Researcher: The target is an acylphosphatase from Chloroflexota, and the binder is a 65-residue minibinder.
Target sequence: MVIRIPEARLHIRVTGRVQGVGFRSFVAQNAKALDLTGWVRNVGRDQVETVAEGRRENLEKFTQTVRMGPSVSDVREMDKEWEEPLGEFEIFKVRWI
Starting binder sequence: SIGEIIKILRPMKYLPMDIKDDLEMMIESGEITGEAAETAKEIIKILKKIINDLENQIKELKAQQ

This is the structural model for those sequences.
């Protein structure tokens, strides 16, 4: 098994009707399809937070996917920050608090 | 079109997946126990079946394109 340090790391927070609409599973499934590692969680009553590591090209696609969300969601606001990649995740998973 | 049907079906699996994960965590953390936990386990079985059935239907529709 070869473990690579990921090229990039992205931290995204979305606000809106993003809870109770399948947002976390949507994010996790799309992250896995893009070979990203990291996590996604609910924050408060109206936010979802995700951190992902992987190739920069795939993180840019991931950003567009998260901004879109599942069809029943409504992403009203999105904050995004590129961070130093740490290679800290082996998989992409849904987290709780 | 078949593509339009797939677009309707795909989002339907995500909410059951989130609910299933939340129930599993509530049981594992001890937030719910006893009779409530047993009821949650039965609901998880139903959600797993719904998710699996939706995945199979989407797979079948993709095969028809």
């Amino acid at each position: 098994m070869v473990i690579r340090i990921p090229e990039a790391r992205l931290h995204i927070r979305v606000t809106g009707r993003v809870q109770g609409v399948g947002f976390r599973s949507f994010v996790a499934q799309n992250a896995k399809a893009l070979d990203l590692t990291g996590w996604v969680r609910n924050v408060g009553r109206d936010q979802v937070e995700t951190v992902a590591e992987g190739r920069r090209e795939n993180l840019e696609k991931f950003t567009q996917t998260v901004r879109m969300g599942p069809s029943v969601s409504d992403v009203r606001e999105m904050d995004k920050e590129w961070e130093e990649p740490l290679g800290e995740f082996e998989i992409f998973k849904v987290r709780w608090i | 079109s078949i593509g339009e049907i797939i677009k309707i079906l795909r989002p339907m699996k995500y909410l059951p997946m989130d609910i299933k994960d939340d129930l599993e965590m509530m049981i594992e953390s001890g937030e719910i126990t006893g009779e409530a936990a047993e009821t949650a386990k039965e609901i998880i079985k139903i959600l797993k079946k719904i998710i699996n059935d939706l995945e199979n239907q989407i797979k079948e529709l993709k095969a028809q394109q």
Every structure and every outcome we discuss is computed, not measured, so anything said here about binding is a prediction.

Researcher: Trial 1 is M25W, on the binder's first helix. What does swapping methionine for tryptophan do?

Modeller: By the model, the binder becomes more likely to bind, so M25W is carried forward and becomes the baseline. Met25 packs on the target's Trp96, and Trp25 packs on that same residue, so the partner is unchanged. What changes is the side chain offered to it. A plausible reason is that a large aromatic group covers more of another aromatic group than a flexible methionine does.

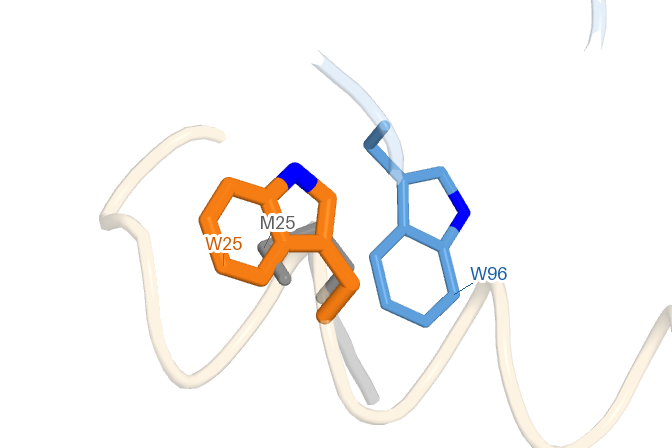
M25W, with the old side chain in gray, the new one in orange and the target's Trp96 in blue. Throughout, dashed lines are the polar contacts of just the one model drawn; a bond that most other predictions lack is treated as absent in the text.

Researcher: Trial 2 stays at that position with W25V. Valine is still hydrophobic, but much smaller. How does it compare?

Modeller: It is far inferior by the score, and the baseline keeps Trp25. In the baseline, Trp25 lies against the target's Trp96. With valine, the model no longer settles on a reliable placement for the binder, so there are no new contacts to read. Valine is probably too short to replace what tryptophan provides here; being hydrophobic doesn't appear to be enough.

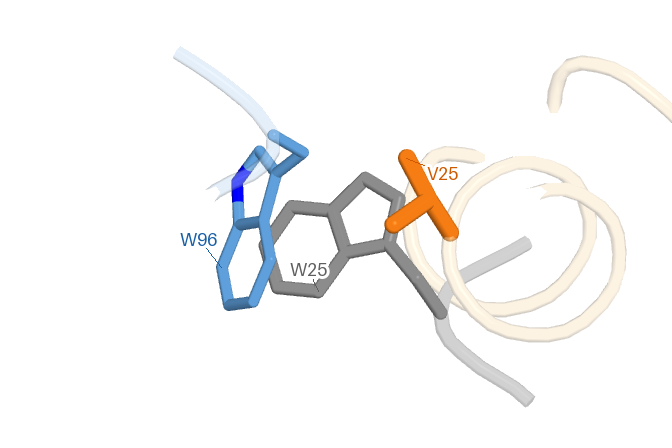
W25V beside the target's Trp96.

Researcher: Trial 3 moves to D18Q, also on helix 1. The side chain gets longer and loses its negative charge.

Modeller: The modelled interaction gets much weaker, and the mutation is dropped. Asp18 is the busiest residue in the baseline interface. It forms a salt bridge with the target's Arg24, and its side chain hydrogen-bonds to the backbone of Phe23, Arg24 and Ser25 and to the Ser25 side chain. Its own backbone also bonds to Ser25, and it packs on Gly22 and Arg24. The glutamine variant has no dependable predicted pose. Glutamine can hydrogen-bond, but it can't pair its charge with an arginine, which probably matters here.

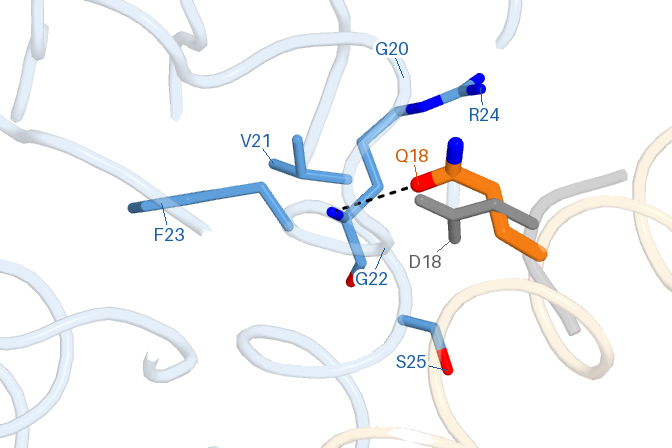
D18Q near the target's Gly20, Val21, Gly22, Phe23, Arg24 and Ser25.

Researcher: Trial 4 is K13Y, earlier on the same helix. A charged, flexible chain becomes an aromatic one with a hydroxyl.

Modeller: This one is inferior by the score, and Lys13 stays in the baseline. The contacts don't tell us why. Lys13 hydrogen-bonds to the target's Gln29; Tyr13 keeps that bond and packs on Gln29 as well. On paper that looks like a gain, so it is a useful warning that a longer contact list need not mean a better prediction.

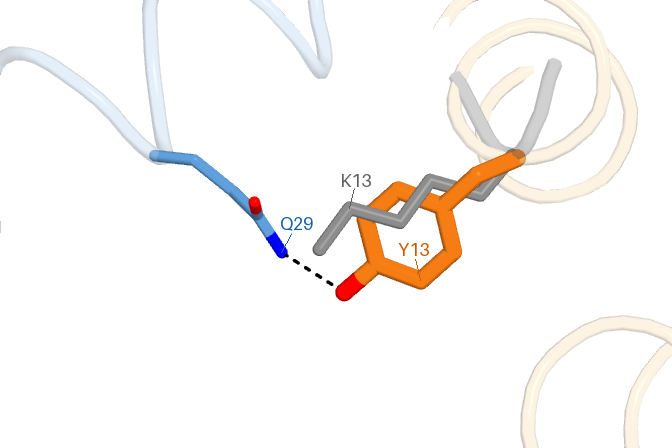
K13Y beside the target's Gln29.

Researcher: Trial 5 returns to position 25 with W25E, replacing the aromatic ring with a negative charge.

Modeller: The binder is less likely to bind, by the model, though the drop is smaller than with valine. The baseline stays as it was. Glu25 still touches the target's Trp96, as Trp25 does. Glutamate is long enough to reach that residue, but a charged group is presumably a poorer match for an aromatic surface than another aromatic ring.

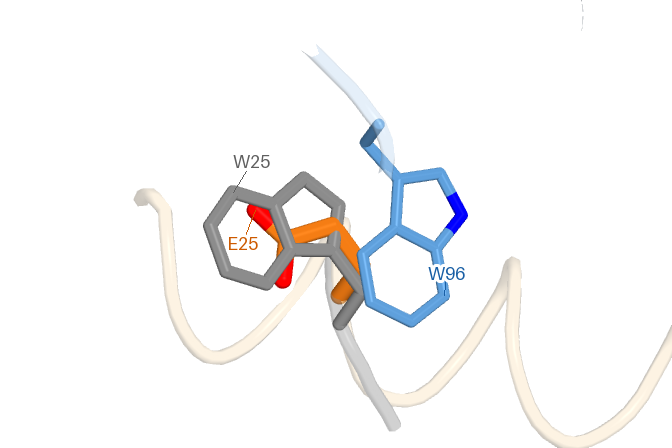
W25E beside the target's Trp96.

Researcher: Trial 6 is D18E. The charge stays, and the side chain grows by one carbon.

Modeller: The modelled interaction gets weaker, though not as drastically as with glutamine, and Asp18 remains. Glu18 keeps most of what Asp18 does: the salt bridge with the target's Arg24, the hydrogen bonds to the backbone of Phe23, Arg24 and Ser25, and the packing on Gly22 and Arg24. It loses the side-chain bond to the Ser25 side chain. Nearby, the binder's Leu15 trades Gly20 for Gly22, and its Met17 no longer packs on Ser25. The extra length probably fits this site less well, even with the charge in place.

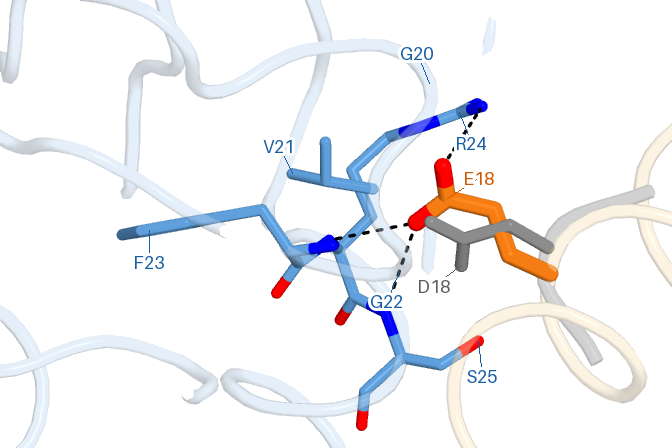
D18E near the target's Gly20, Val21, Gly22, Phe23, Arg24 and Ser25.

Researcher: Trial 7 makes two changes together, K13E + Y14F. One reverses a charge, and the other removes a hydroxyl from an aromatic ring.

Modeller: The pair is far inferior by the score and is not kept. In the baseline, Lys13 hydrogen-bonds to the target's Gln29, while Tyr14 packs on Gly22, Ser25, Phe26 and Gln29. The double variant gives no trustworthy placement, so we can't see what either new residue would do. Nor can we say which mutation causes the loss, since neither is tried alone.

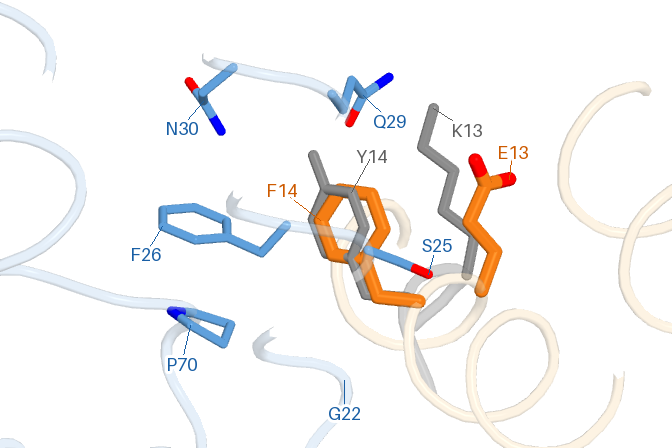
K13E + Y14F near the target's Gly22, Ser25, Phe26, Gln29, Asn30 and Pro70.

Researcher: Trial 8 is D18V. That puts a branched hydrophobic residue where the aspartate is.

Modeller: By the model, this binder is much less likely to bind, and Asp18 stays again. Valine can offer neither a charge for the target's Arg24 nor side-chain hydrogen bonds to the Phe23, Arg24 and Ser25 stretch. That is the likely reason the predicted complex loses its definition, with no pose firm enough to list contacts from.

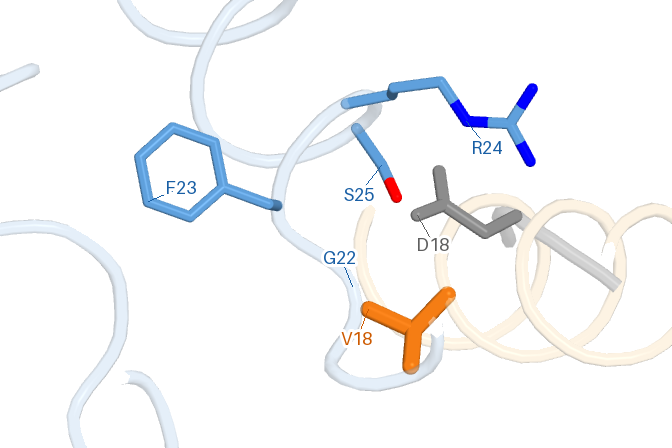
D18V near the target's Gly22, Phe23, Arg24 and Ser25.

Researcher: Trial 9 is another pair, D21N + D22N. Two neighbouring aspartates become their neutral, similarly sized counterparts.

Modeller: The modelled interaction gets much weaker, and both aspartates stay. They have different roles in the baseline: Asp21 packs on the target's Trp96, while Asp22 forms a salt bridge with Arg24 and a hydrogen bond to Trp96. The variant has no settled pose. Losing the charge at position 22 would remove the salt bridge, which may contribute, but the trial doesn't separate the two mutations.

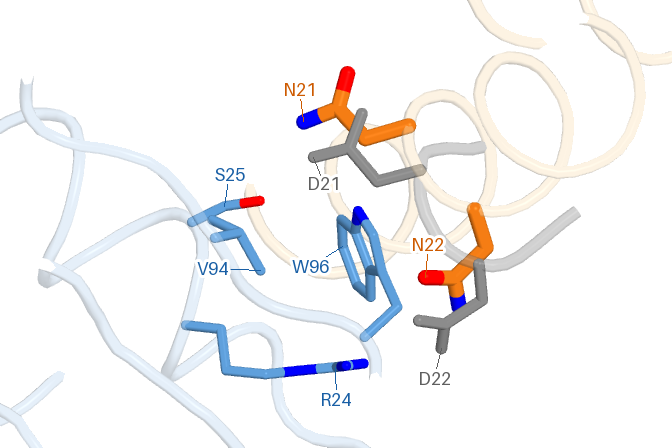
D21N + D22N near the target's Arg24, Ser25, Val94 and Trp96.

Researcher: Trial 10 is P11Q + K13R, near the start of the helix 1 contact region. Proline becomes a polar amide, and lysine becomes arginine.

Modeller: The pair is superior by the score, so both mutations join M25W in the baseline. Pro11 makes only marginal contact with the target's Ser71. Gln11 packs on Pro70 and Ser71 and hydrogen-bonds to both the backbone and the side chain of Ser71. Arg13 keeps the bond to Gln29 that Lys13 has, and the binder's Leu15 now also reaches Gly22. The new contacts at position 11 are the most visible change and may well help, but the two mutations arrive together, so neither can be given the credit.

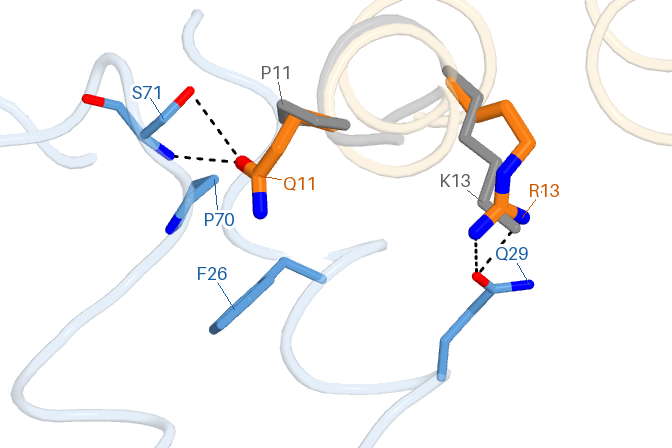
P11Q + K13R near the target's Phe26, Gln29, Pro70 and Ser71.

Researcher: Trial 11 goes back to position 18 with D18N. Size and shape hardly change; the charge goes.

Modeller: It is far inferior by the score, and the baseline is unchanged. This is the cleanest test of the charge at this position, because asparagine is so close to aspartate in size. Asp18 has its salt bridge with the target's Arg24 and its hydrogen bonds around Phe23, Arg24 and Ser25; Asn18 leaves the model without a reliable pose. Together with the glutamine and valine results, this suggests that the negative charge itself is needed.

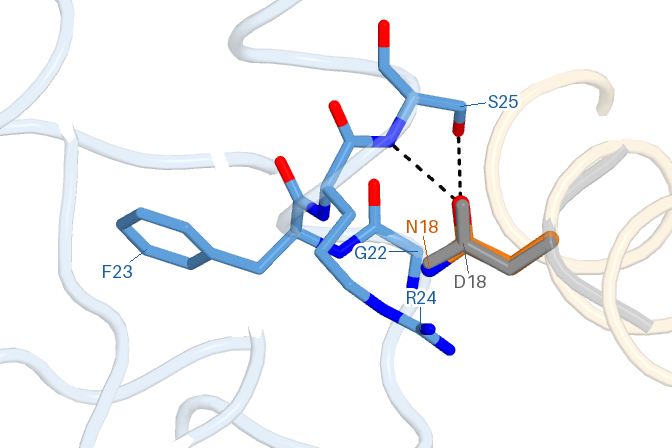
D18N near the target's Gly22, Phe23, Arg24 and Ser25.

Researcher: Trial 12 is Y14M + W25Y. One aromatic residue is replaced by a flexible hydrophobic one, and the other by a smaller aromatic.

Modeller: The binder becomes much less likely to bind, by the model, and neither mutation is retained. The baseline has Tyr14 packed on the target's Gly22, Ser25, Phe26 and Gln29, and Trp25 on Trp96. The variant has no dependable placement. Both positions carry contacts, so either change could be responsible, and the trial can't tell us which.

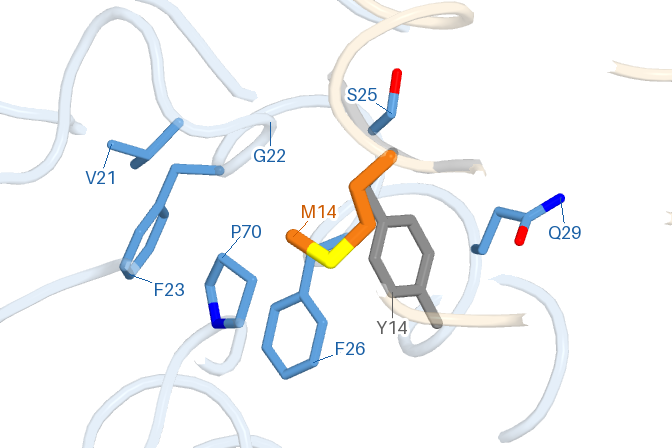
Y14M from the Y14M + W25Y variant, laid onto the earlier design's pose near the target's Val21, Gly22, Phe23, Ser25, Phe26, Gln29 and Pro70.

Researcher: Trial 13 leaves helix 1 for helix 2, with E42K. It is a full charge reversal.

Modeller: The score is about level with the baseline, which stays in place. Glu42 has no steady contact with the target, and neither does Lys42. With no partner on the other side, the change of charge has little to act on.

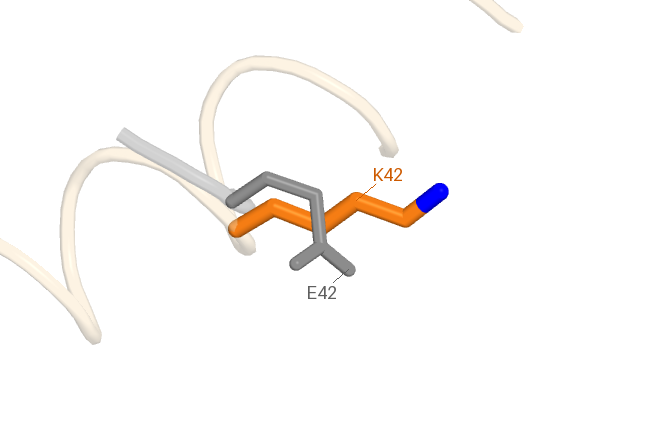
E42K on helix 2, where no target residue is close enough to be drawn.

Researcher: Trial 14 is L15F, back on helix 1. It exchanges one hydrophobic residue for a bulkier, aromatic one.

Modeller: The modelled interaction becomes much weaker, and Leu15 stays. Leu15 packs on the target's Gly20, Val21 and Gly22. Phe15 still packs on Gly20 and Val21 but loses Gly22. That lost contact seems small beside so large a drop, so the contacts explain it only in part. Phenylalanine's greater bulk may suit this glycine-containing loop poorly.

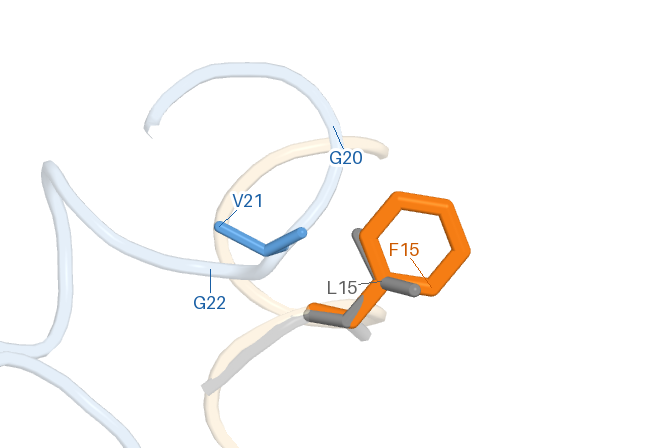
L15F beside the target's Gly20, Val21 and Gly22.

Researcher: Trial 15 is L15N + D22S. A hydrophobic residue becomes polar, and an acidic one becomes a small neutral one.

Modeller: This pair is far inferior by the score, so both original residues remain. Leu15 packs on the target's Gly20, Val21 and Gly22, and Asp22 provides the salt bridge with Arg24 and the hydrogen bond to Trp96. The variant has no well-defined pose. Serine can't replace the lost charge and asparagine is a poor hydrophobic substitute, but how much each one costs stays unknown.

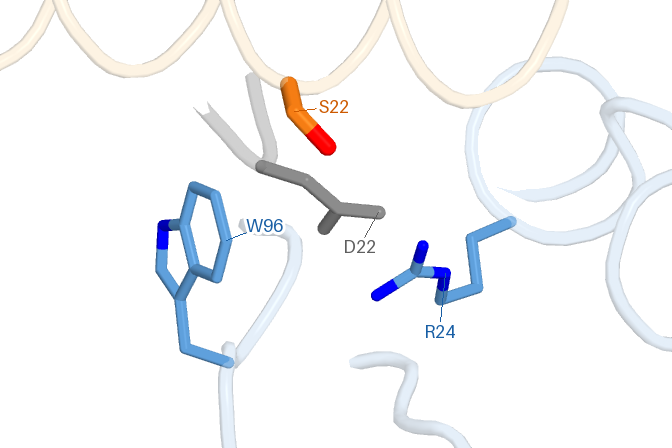
D22S from the L15N + D22S variant, near the target's Arg24 and Trp96.

Researcher: Trial 16 is M17E, which sets a negative charge beside Asp18.

Modeller: By the model, this makes the binder less likely to bind, and Met17 is kept. Met17 packs on the target's Ser25 and Gln29; Glu17 touches only Ser25. The neighbour suffers too, as Asp18 loses the bond from its own backbone to Ser25 and the one from its side chain to the Ser25 side chain. Two negative charges side by side may disturb that arrangement.

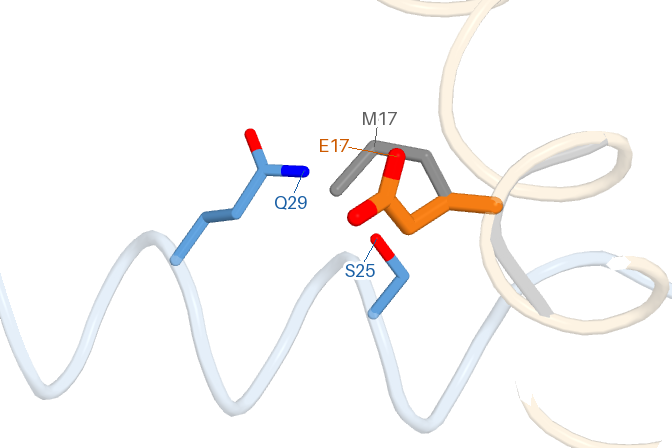
M17E near the target's Ser25 and Gln29.

Researcher: Trial 17 is D21L. An acidic residue becomes a hydrophobic one.

Modeller: The modelled interaction gets stronger, and D21L enters the baseline. Asp21 packs on the target's Trp96; Leu21 does so too and adds Val94. A hydrophobic side chain is probably a better companion for those two residues than a charged one. The result also shows that a negative charge at position 21 isn't required, at least when leucine takes its place.

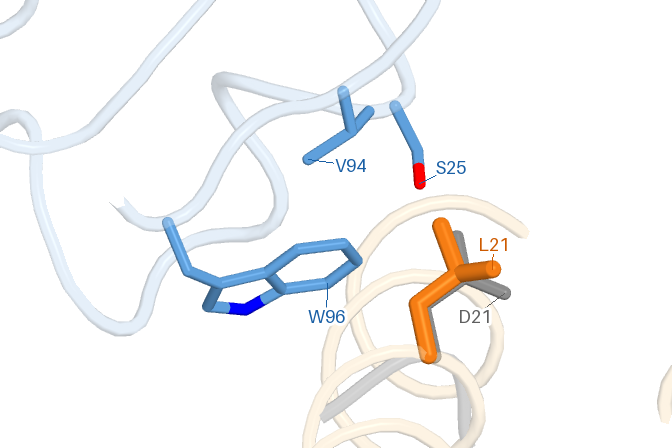
D21L near the target's Ser25, Val94 and Trp96.

Researcher: Which design is the overall best, then, and how does it compare with the start?

Modeller: It is the one from trial 17, carrying P11Q + K13R + D21L + M25W. By the score it is far superior to the starting design, and its predicted interface is well defined.
Final binder sequence: SIGEIIKILRQMRYLPMDIKLDLEWMIESGEITGEAAETAKEIIKILKKIINDLENQIKELKAQQ

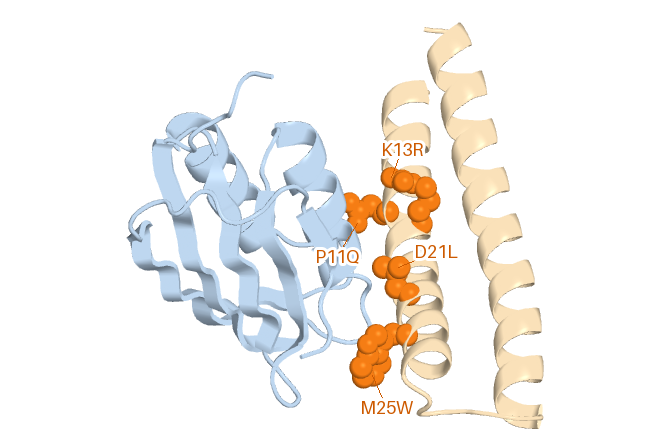
The whole final complex, with the target in pale blue, the binder in pale orange and the side chains that differ from the start as orange spheres.

Researcher: What does this target want from a binder?

Modeller: The predictions favor one contact helix with a distinct job at each position. The firmest lesson is at 18: aspartate, facing the target's Arg24 and the Phe23 to Ser25 stretch. Neutral replacements fail badly, and even glutamate, with its charge intact, does worse.

Researcher: And the hydrophobic side?

Modeller: At 25, facing Trp96, a large aromatic is favored. Tryptophan beats methionine, glutamate and valine; tyrosine is tried only alongside Y14M, so its own effect is open. At 21, leucine beats aspartate by meeting Val94 and Trp96. At 15, keep leucine for the Gly20 to Gly22 loop and avoid the bulk of phenylalanine. At 17, methionine is preferred to glutamate.

Researcher: Where is the advice less certain?

Modeller: At 22, aspartate looks worth keeping for Arg24 and Trp96, but it changes only in pairs. The same holds for Tyr14, which packs around Phe26. Glutamine at 11, reaching Pro70 and Ser71, and arginine at 13, bonding to Gln29, are favored as a pair, while tyrosine at 13 does worse than lysine. Position 42, away from the target, makes little difference in the one change tried. Above all, avoid neutralizing Asp18, and don't judge a mutation by its contacts alone: K13Y gains one and still scores worse.